Antibody substitutions against an Actinomycetota transcriptional regulator

The target was a transcriptional regulator from Actinomycetota, possibly a single domain of it: MFDTDQYWVQAAPFRALVARFLDLTGLPWPLIARHAGVPPAVVHRLLYGRDGRAPGRIPSDCARRLLAVDETQLVRLARDRYR

The starting antibody Fv, numbered sequentially along each chain, was: VH: EVQLQESGAELMKPGASVKISCKATGYTFKDYLMEWIKQRPGHSLEWIGEIYIGYGIPYYNEKVKGKVTFTADASSNTAYMQLSSLTSEDSAVYYCARDDDDSTYWGQGTTLTVSS VL: DIELTQSPATLSVTPGDSVSLSCRASQSVYGYLHWYQQKSHESPRLLIKYADELESGIPSRFSGSGSGTDFTLSINSVETEDFGVYFCQQEYGLSYTFGGGTKLDIK

Here is the predicted structure of the unmutated complex.
């Protein structure tokens, strides 16, 4: 059970995943972060980096939470916000 | 130059409400979040929560639910924190802060004293 | 909440000494740990973000290290302007928390 340890994973797929959530829904990134149960600091650094440099890795816990996001629920959330 | 100017010291009685302001200058107010932090004398810093100004979305520390309300007025570039049902545990210095990955700015702090 | 335990509570040194301040988290915060300095009657000042990334304008005698649960702030050759209280803060939990602080006093 080597996957239960806290470890880093490559960030690029998850940057693309969050970007897709933004494009699909038009939701503010802080809402996406809170909906996924991922700390806003992790999502912000993932999207915008620091000093223009994107992180190469993110925490495995956050990656799992992002993968668990149901895009249908995000679309529904966007519809309710913009009604 | 980025500056966060907080309202002046407050002396309040138990059970009252108070509204602390934080006026932002030197940047586009709505593009950033605003943090609120409490520090009781002789104690560490305690995160109260944050407001995403441009989205109008507050998030509160679970420990302050029902006590604190964040608002913002974009026309005056001012964020507000209201504390209700004041007790002596609310006596503290309250800071606003704008924090992003590239820079951080803090207000000068607002001292709140709650005494009978 | 993620608890941060700082040690020692107080550290008395002479200018020119080098010191290390400890911050231990109750669970992993990965690298989402920041260090602040607070002088008497002043607002906190960010020194280091993400465990080891020195903030612009902060002297290079400050450095940070660690990941997971154990973090260290180091000051090489303490100067008189460095006396004050140092706090660590984590930004990995959904609620941010600060350590209890380490007071750096002149001996």
């Amino acid at each position: 059970m080597f996957d239960t340890d806290q470890y880093w994973v490559q960030a690029a797929p998850f940057r693309a995943l969050v970007a897709r959530f933004l494009d699909l829904t038009g939701l503010p990134w802080p809402l996406i972060a809170r909906h996924a149960g991922v700390p806003p600091a992790v999502v912000h650094r993932l999207l915008y980096g620091r000093d223009g440099r994107a992180p190469g890795r993110i925490p495995s816990d956050c990656a799992r939470r992002l993968l668990a996001v149901d895009e249908t629920q995000l679309v529904r959330l966007a519809r309710d916000r913009y009604r | 130059e980025v500056q966060l100017q907080e309202s002046g010291a407050e002396l309040m009685k138990p059970g009252a409400s108070v509204k602390i302001s934080c006026k932002a200058t030197g940047y586009t107010f709505k593009d950033y979040l605003m943090e609120w932090i409490k520090q009781r004398p002789g104690h560490s810093l305690e995160w109260i929560g944050e407001i995403y100004i441009g989205y109008g979305i507050p998030y509160y520390n679970e420990k302050v639910k029902g006590k604190v309300t964040f608002t913002a007025d974009a026309s005056s570039n001012t964020a507000y924190m209201q504390l209700s049902s004041l007790t002596s545990e609310d006596s503290a210095v309250y800071y606003c802060a704008r924090d992003d990955d590239d820079s951080t700015y803090w207000g000068q702090g607002t001292t709140l004293t709650v005494s009978s | 909440d993620i608890e941060l335990t700082q040690s020692p509570a107080t550290l008395s040194v002479t200018p020119g000494d080098s010191v290390s301040l400890s911050c231990r988290a109750s669970q992993s915060v990965y690298g989402y740990l920041h260090w602040y300095q607070q002088k008497s009657h002043e607002s906190p000042r960010l020194l280091i973000k993400y465990a080891d990334e020195l903030e612009s304008g902060i002297p290079s005698r400050f450095s940070g290290s660690g990941s997971g649960t154990d973090f260290t702030l180091s000051i090489n050759s303490v100067e008189t302007e460095d006396f004050g209280v140092y706090f660590c803060q984590q930004e990995y939990g959904l609620s941010y928390t600060f350590g209890g602080g380490t007071k750096l006093d002149i001996k």

All structures and effects on binding described here came from computational prediction, and none was measured.

Heavy-chain D102Y + light-chain L94Y was predicted to be deleterious relative to the starting design, the first baseline. Heavy-chain Asp102 in CDR-H3 had hydrogen-bonded to the backbone of target Asp51, despite their like charges, and light-chain Leu94 in CDR-L3 had made a backbone hydrogen bond to target Arg34. The mutant could not be placed reliably on the target, so neither bulky tyrosine could be singled out.

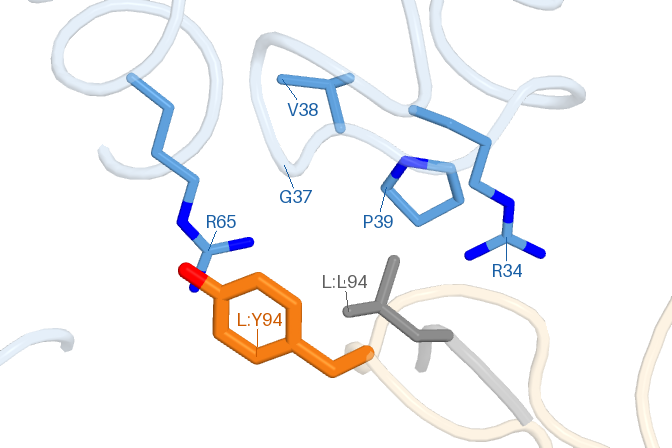
Light-chain L94Y near target Arg34, Pro39 and Arg65, with the old side chain in gray, the new one in orange and target residues in blue. Throughout, dashed lines are the polar contacts of just the one model drawn; only those that persist from model to model count as bonds in the text.

Heavy-chain D102Y + light-chain Y30N also came out behind in the prediction. Heavy-chain Tyr102 lay against target Asp51 without the former hydrogen bond. In CDR-L1, light-chain Tyr30 had covered target Gln6, Trp8 and Pro59 and hydrogen-bonded to Asp61, whereas the shorter asparagine reached only Trp8 and Pro59. Either loss could have mattered.

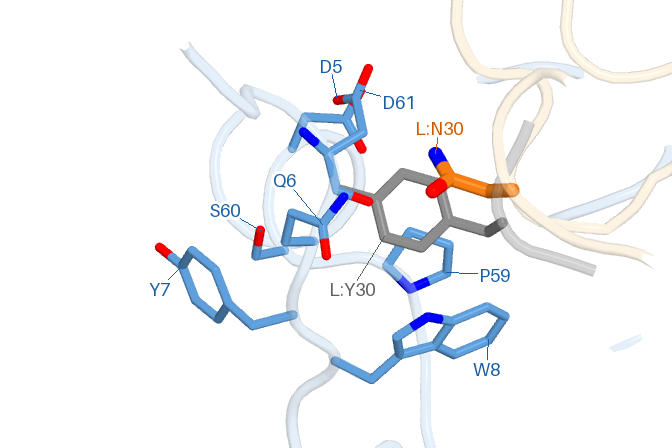
Light-chain Y30N with target Gln6, Trp8, Pro59 and Asp61.

Heavy-chain K30R was predicted to be neutral. This CDR-H1 position had no consistent contact with the target as lysine or arginine, and the positive charge was preserved. The baseline stayed as it was.

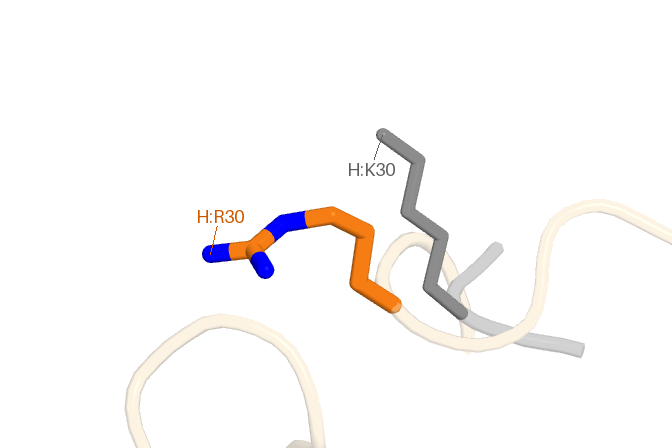
Heavy-chain K30R, with no target residue close enough to be drawn.

With heavy-chain E50M + Y59L, predicted affinity decreased sharply. Both CDR-H2 residues had engaged target Arg34, Glu50 through a salt bridge and Tyr59 through packing, and the mutant had no dependable binding pose. Two aliphatic side chains probably made poor surroundings for an arginine, though their separate effects were unknown.

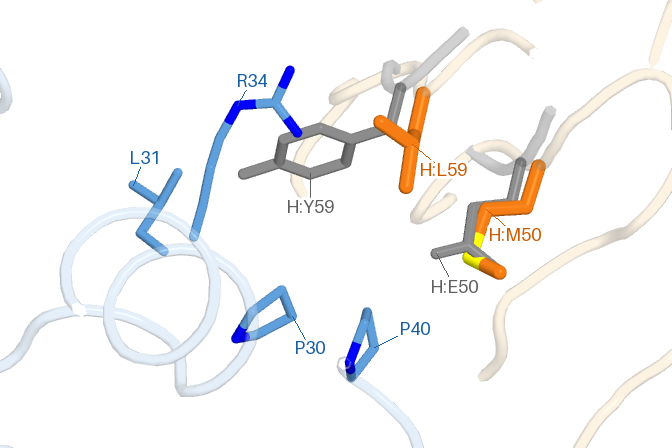
Heavy-chain E50M + Y59L with target Pro30, Leu31, Arg34 and Pro40.

Heavy-chain Y52F + Y55F was predicted to be deleterious. In CDR-H2, Tyr52 had rested on target Pro30 and Tyr55 on Pro28, a common pairing of aromatic and proline rings. Phenylalanine kept the rings, yet the complex became uncertain. At least one hydroxyl seemed to matter, for reasons the baseline contacts did not reveal.

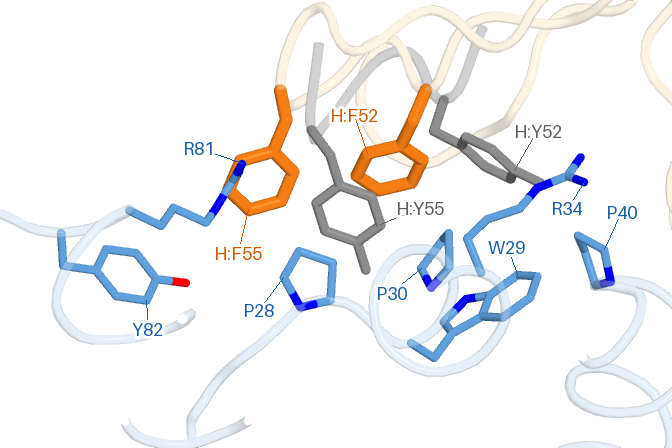
Heavy-chain Y52F + Y55F, laid onto the earlier design's pose, near target Pro28, Trp29 and Pro30.

Predicted affinity also decreased with heavy-chain E50S + Y52T. These small polar residues replaced the acid paired with target Arg34 and the ring covering target Pro30, and no reliable pose emerged. They were plausibly too short to fill either role.

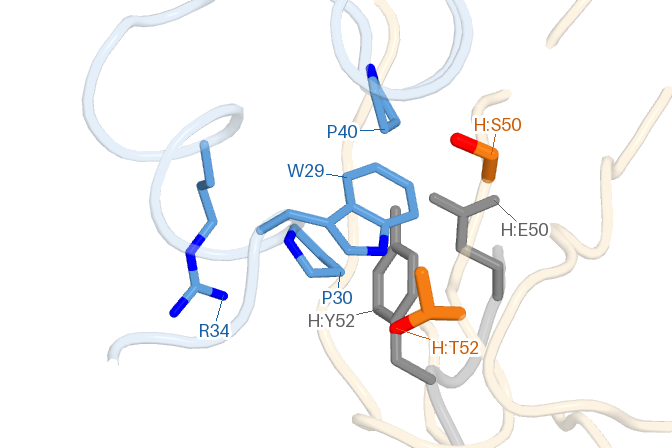
Heavy-chain E50S + Y52T with target Trp29, Pro30, Arg34 and Pro40.

Light-chain E55I came out level with the baseline in the prediction and was not kept. Glu55 in CDR-L2 had formed a salt bridge with target Arg50. Isoleucine made no lasting contact, and light-chain framework residue Lys49 also lost its packing against Arg50. The bridge appeared dispensable, perhaps because light-chain Glu53 paired with the same arginine.

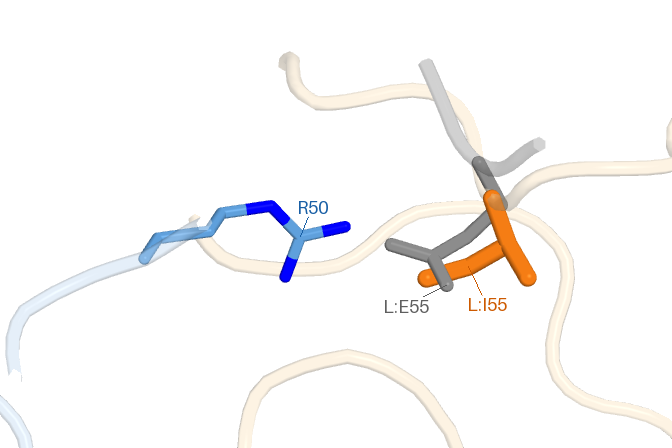
Light-chain E55I beside target Arg50.

Heavy-chain Y52R fell far behind in the prediction. The tyrosine ring on target Pro30 gave way to a flexible, charged side chain, and the antibody had no trustworthy placement. As a single substitution, this showed that position 52 itself was sensitive. Lost ring packing and a positive charge near target Arg34 were both plausible causes.

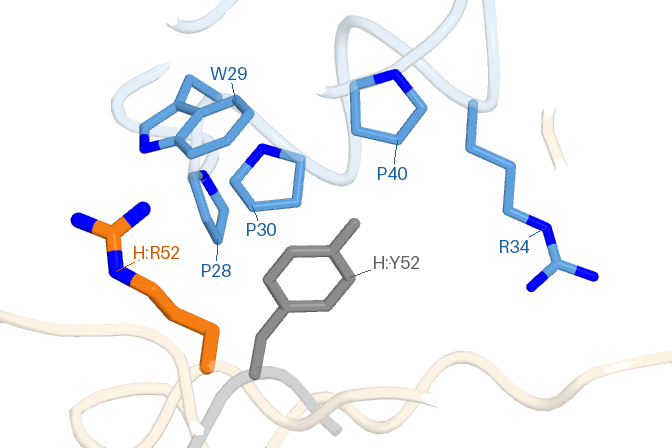
Heavy-chain Y52R with target Pro28, Pro30 and Arg34.

Heavy-chain I57L + light-chain E91D was predicted to be beneficial and became the baseline. Heavy-chain Ile57 in CDR-H2 had contacted target Leu31 and Arg81. Leucine kept Leu31 and exchanged Arg81 for Pro28, while heavy-chain Tyr52 gained packing against target Trp29. In CDR-L3, light-chain Asp91 touched target Ala41 as the glutamate had. The changes suggested a better fit on the hydrophobic stretch from Pro28 to Leu31, but neither substitution was tested alone.

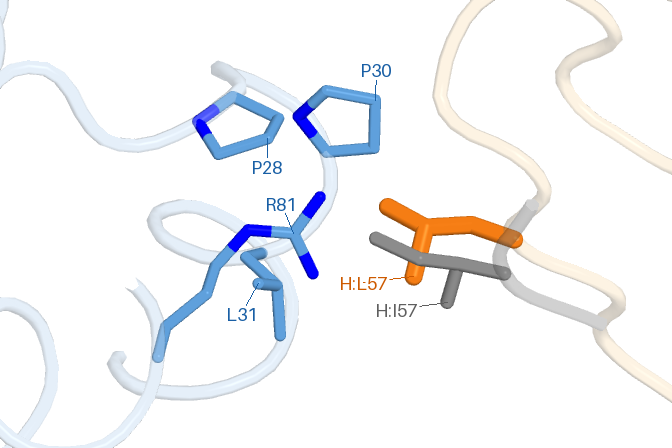
Heavy-chain I57L with target Pro28, Pro30, Leu31 and Arg81.

Heavy-chain D101G + light-chain D91L decreased predicted affinity. Heavy-chain Asp101 in CDR-H3 had packed against and hydrogen-bonded to target His44, with a backbone hydrogen bond to Arg50, whereas glycine only grazed His44. Light-chain Leu91 still met target Ala41. Elsewhere, heavy-chain Tyr52, Tyr55 and Leu57 lost target Trp29, Pro30 and Pro28, respectively. New contacts from heavy-chain Leu33 to Pro30 and Tyr55 to Tyr82 apparently did not compensate.

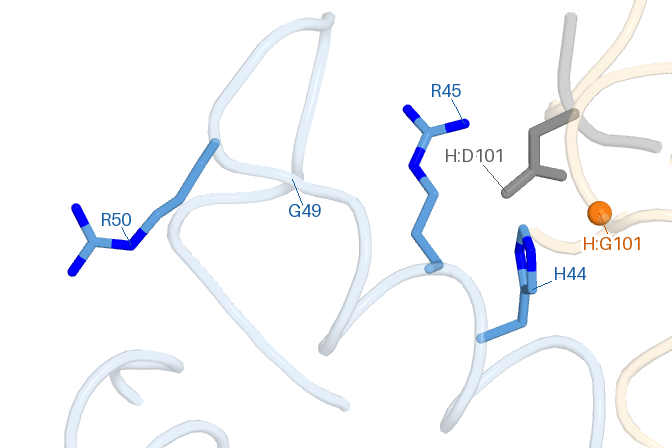
Heavy-chain D101G with target His44, Arg45, Gly49 and Arg50.

On this baseline, heavy-chain K30R was again predicted to be neutral and was set aside. Neither side chain engaged the target steadily. Heavy-chain Leu57 lost its contact with target Leu31, without an evident cost.

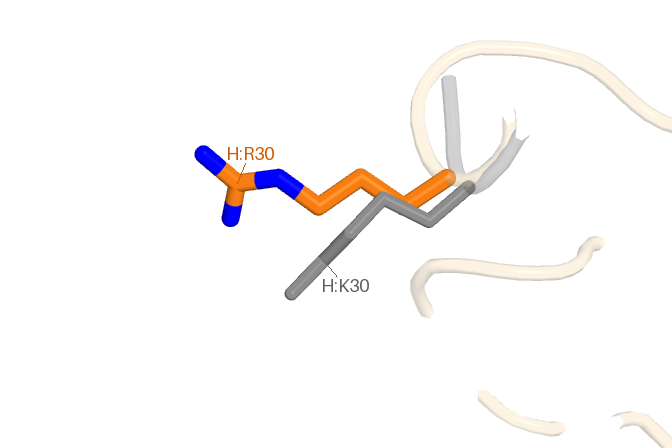
Heavy-chain K30R, with no target residue within drawing range.

Heavy-chain F29S + S103G came out ahead in the prediction, and both substitutions were carried forward. Position 29 in CDR-H1 had no steady target contact before or after, and position 103 in CDR-H3 went from none to brushing target Arg50. The larger changes lay elsewhere in the heavy chain: Asp99 gained a salt bridge with Arg50, Leu33 packed against target Trp29, and Tyr52 reached target Pro28. Meanwhile Tyr55 left Pro30, Leu57 left Pro28, and Asp101 lost its hydrogen bond to target His44. The smaller residues may have let the loops settle differently, although their shares of the gain were unresolved.

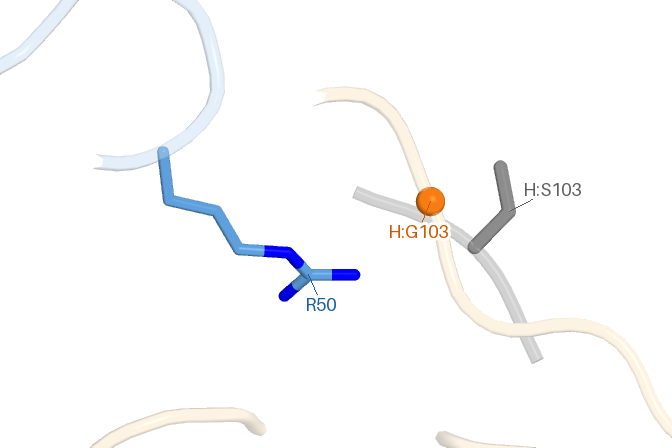
Heavy-chain S103G beside target Arg50.

Heavy-chain T104I was predicted to be deleterious. In the new baseline, Thr104 in CDR-H3 hydrogen-bonded to target Arg50, but isoleucine, which lacks the hydroxyl, made only marginal contact. Heavy-chain Asp100 also lost its backbone hydrogen bond to Arg50, and light-chain Tyr92 came away from target Pro39. Relief of the like-charge contact between light-chain Glu55 and target Asp51 was evidently not enough to offset this.

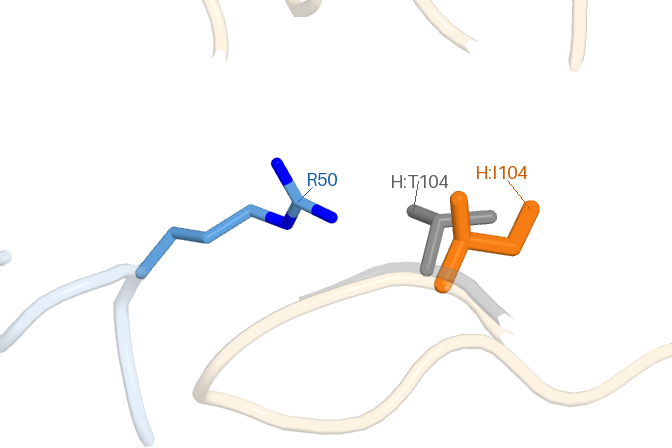
Heavy-chain T104I beside target Arg50.

Heavy-chain G54N + D101G left predicted affinity about the same and was not adopted. Position 54 in CDR-H2 stayed out of steady contact. Asp101 now bonded to target Asp51 backbone to backbone, which glycine could also do. Heavy-chain Asp100 lost its backbone bond to target Arg50, and heavy-chain Asp102 came close to the like-charged Asp51. With the His44 hydrogen bond already gone from the baseline, the Asp101 side chain may have had less to contribute than before.

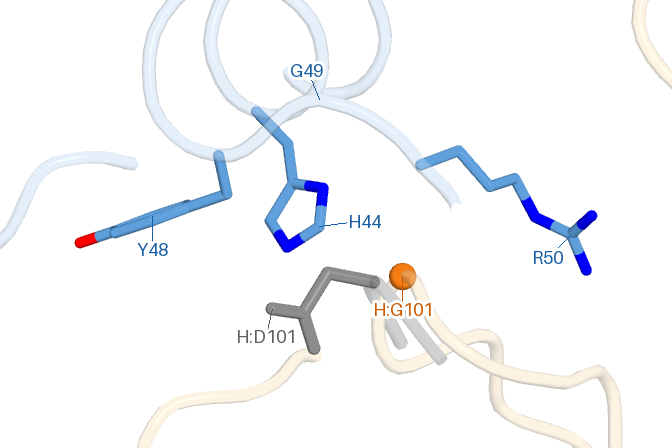
Heavy-chain D101G with target His44, Tyr48, Gly49 and Arg50.

Predicted affinity decreased with heavy-chain T104L. Leucine lost the threonine's hydrogen bond and made no consistent target contact. Heavy-chain Asp99 and Asp100 also lost their bonds to target Arg50, and Asp101 its backbone bond to Asp51. The mutant gained a salt bridge from light-chain Glu53 to Arg50, plus packing of heavy-chain Asp101 on target His44 and light-chain Leu94 on target Gly37. Together with T104I, this suggested that the small polar threonine helped hold CDR-H3 against the Arg50 loop.

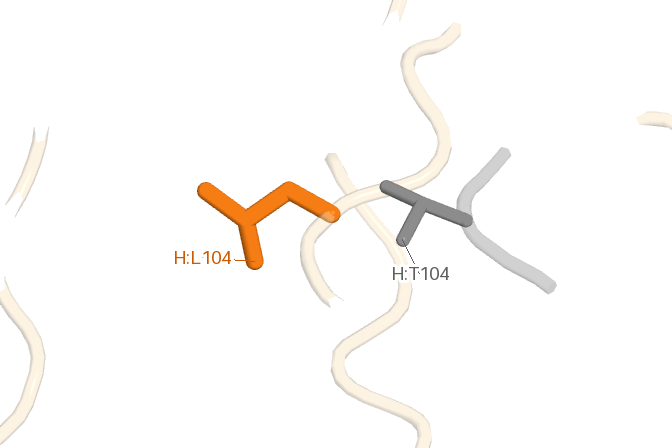
Heavy-chain T104L, with the old binder laid onto the new pose and no target residue close enough to be drawn.

Heavy-chain Y59R increased predicted affinity and became the baseline. Tyr59 had packed against target Arg34, whereas arginine only skimmed Arg34 and Pro40, and the salt bridge from heavy-chain Glu50 to Arg34 disappeared. In exchange, heavy-chain Pro58 made a backbone hydrogen bond to Arg34, and heavy-chain Tyr55 packed against target Arg81. The benefit probably came from this rearrangement, since Arg59 itself did little at the interface. It also suggested that the earlier E50M + Y59L result involved more than losing the original Arg34 contacts.

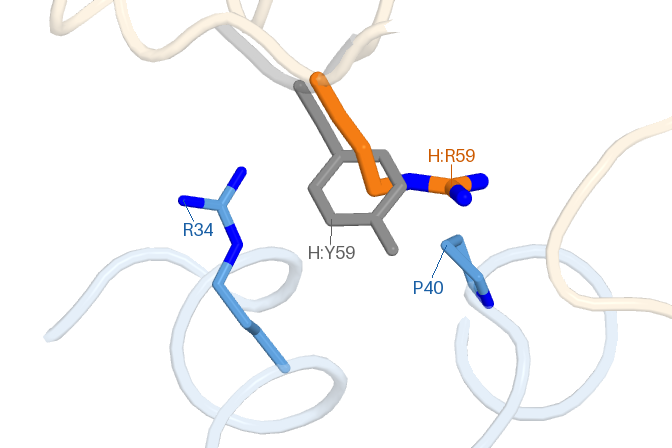
Heavy-chain Y59R with target Arg34 and Pro40.

Heavy-chain K30R was predicted to be neutral in this background too. Arginine, like lysine, had no persistent target contact, and the baseline was retained.

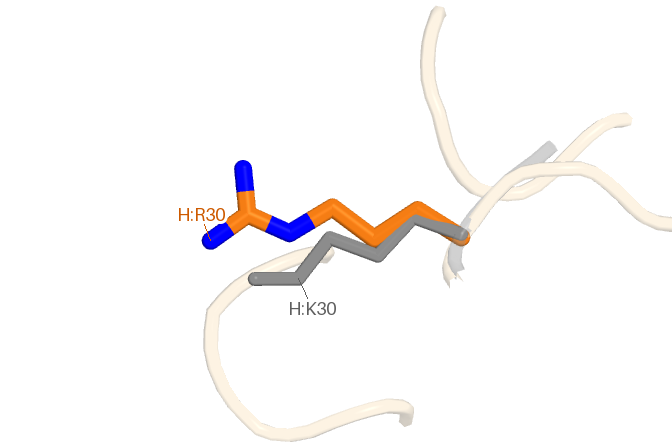
Heavy-chain K30R, with no target residue near enough to show.

The best design carried heavy-chain F29S + I57L + Y59R + S103G and light-chain E91D, and it came out far ahead of the start, with a confidently predicted interface. Its sequence was: VH: EVQLQESGAELMKPGASVKISCKATGYTSKDYLMEWIKQRPGHSLEWIGEIYIGYGLPRYNEKVKGKVTFTADASSNTAYMQLSSLTSEDSAVYYCARDDDDGTYWGQGTTLTVSS VL: DIELTQSPATLSVTPGDSVSLSCRASQSVYGYLHWYQQKSHESPRLLIKYADELESGIPSRFSGSGSGTDFTLSINSVETEDFGVYFCQQDYGLSYTFGGGTKLDIK

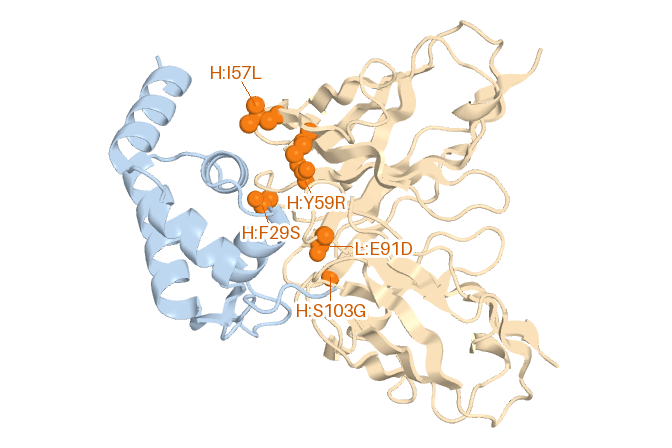
The whole final complex, with the target in pale blue, the antibody in pale orange and the side chains that differ from the start as orange spheres.

Overall, the predictions favored aromatic and aliphatic cover over target Pro28 to Leu31, at the start of a helix. Heavy-chain Leu33, Tyr52, Tyr55 and Leu57 supplied it, with Tyr55 also hydrogen-bonding to target Arg81 and heavy-chain Asp31 to Trp29 and Tyr48. Target Arg34 could be served by a backbone hydrogen bond in place of a salt bridge. Light-chain Tyr30, Tyr32 and Tyr92 covered a second patch around target Trp8, Ala41, Val42 and Pro59, though their individual contributions were not isolated.

Around target Arg50, the predictions favored acids and hydrogen-bonding groups: heavy-chain Asp99, the Asp100 backbone and especially Thr104, with the Asp101 backbone holding neighboring Asp51. Light-chain Glu53 paired with target Arg45 and Arg53, while the bridge from light-chain Glu55 had been expendable in the starting design.

The clearest things to avoid were arginine at heavy-chain 52 and larger hydrophobic residues at heavy-chain 104. Every mutant that replaced heavy-chain Tyr52, Glu50 or Asp102 fell behind in the prediction, although the latter two were only changed in pairs. The predicted gains came from conservative or peripheral substitutions that kept the tyrosine cover over the target's Pro28 and Pro30 while neighboring contacts shifted.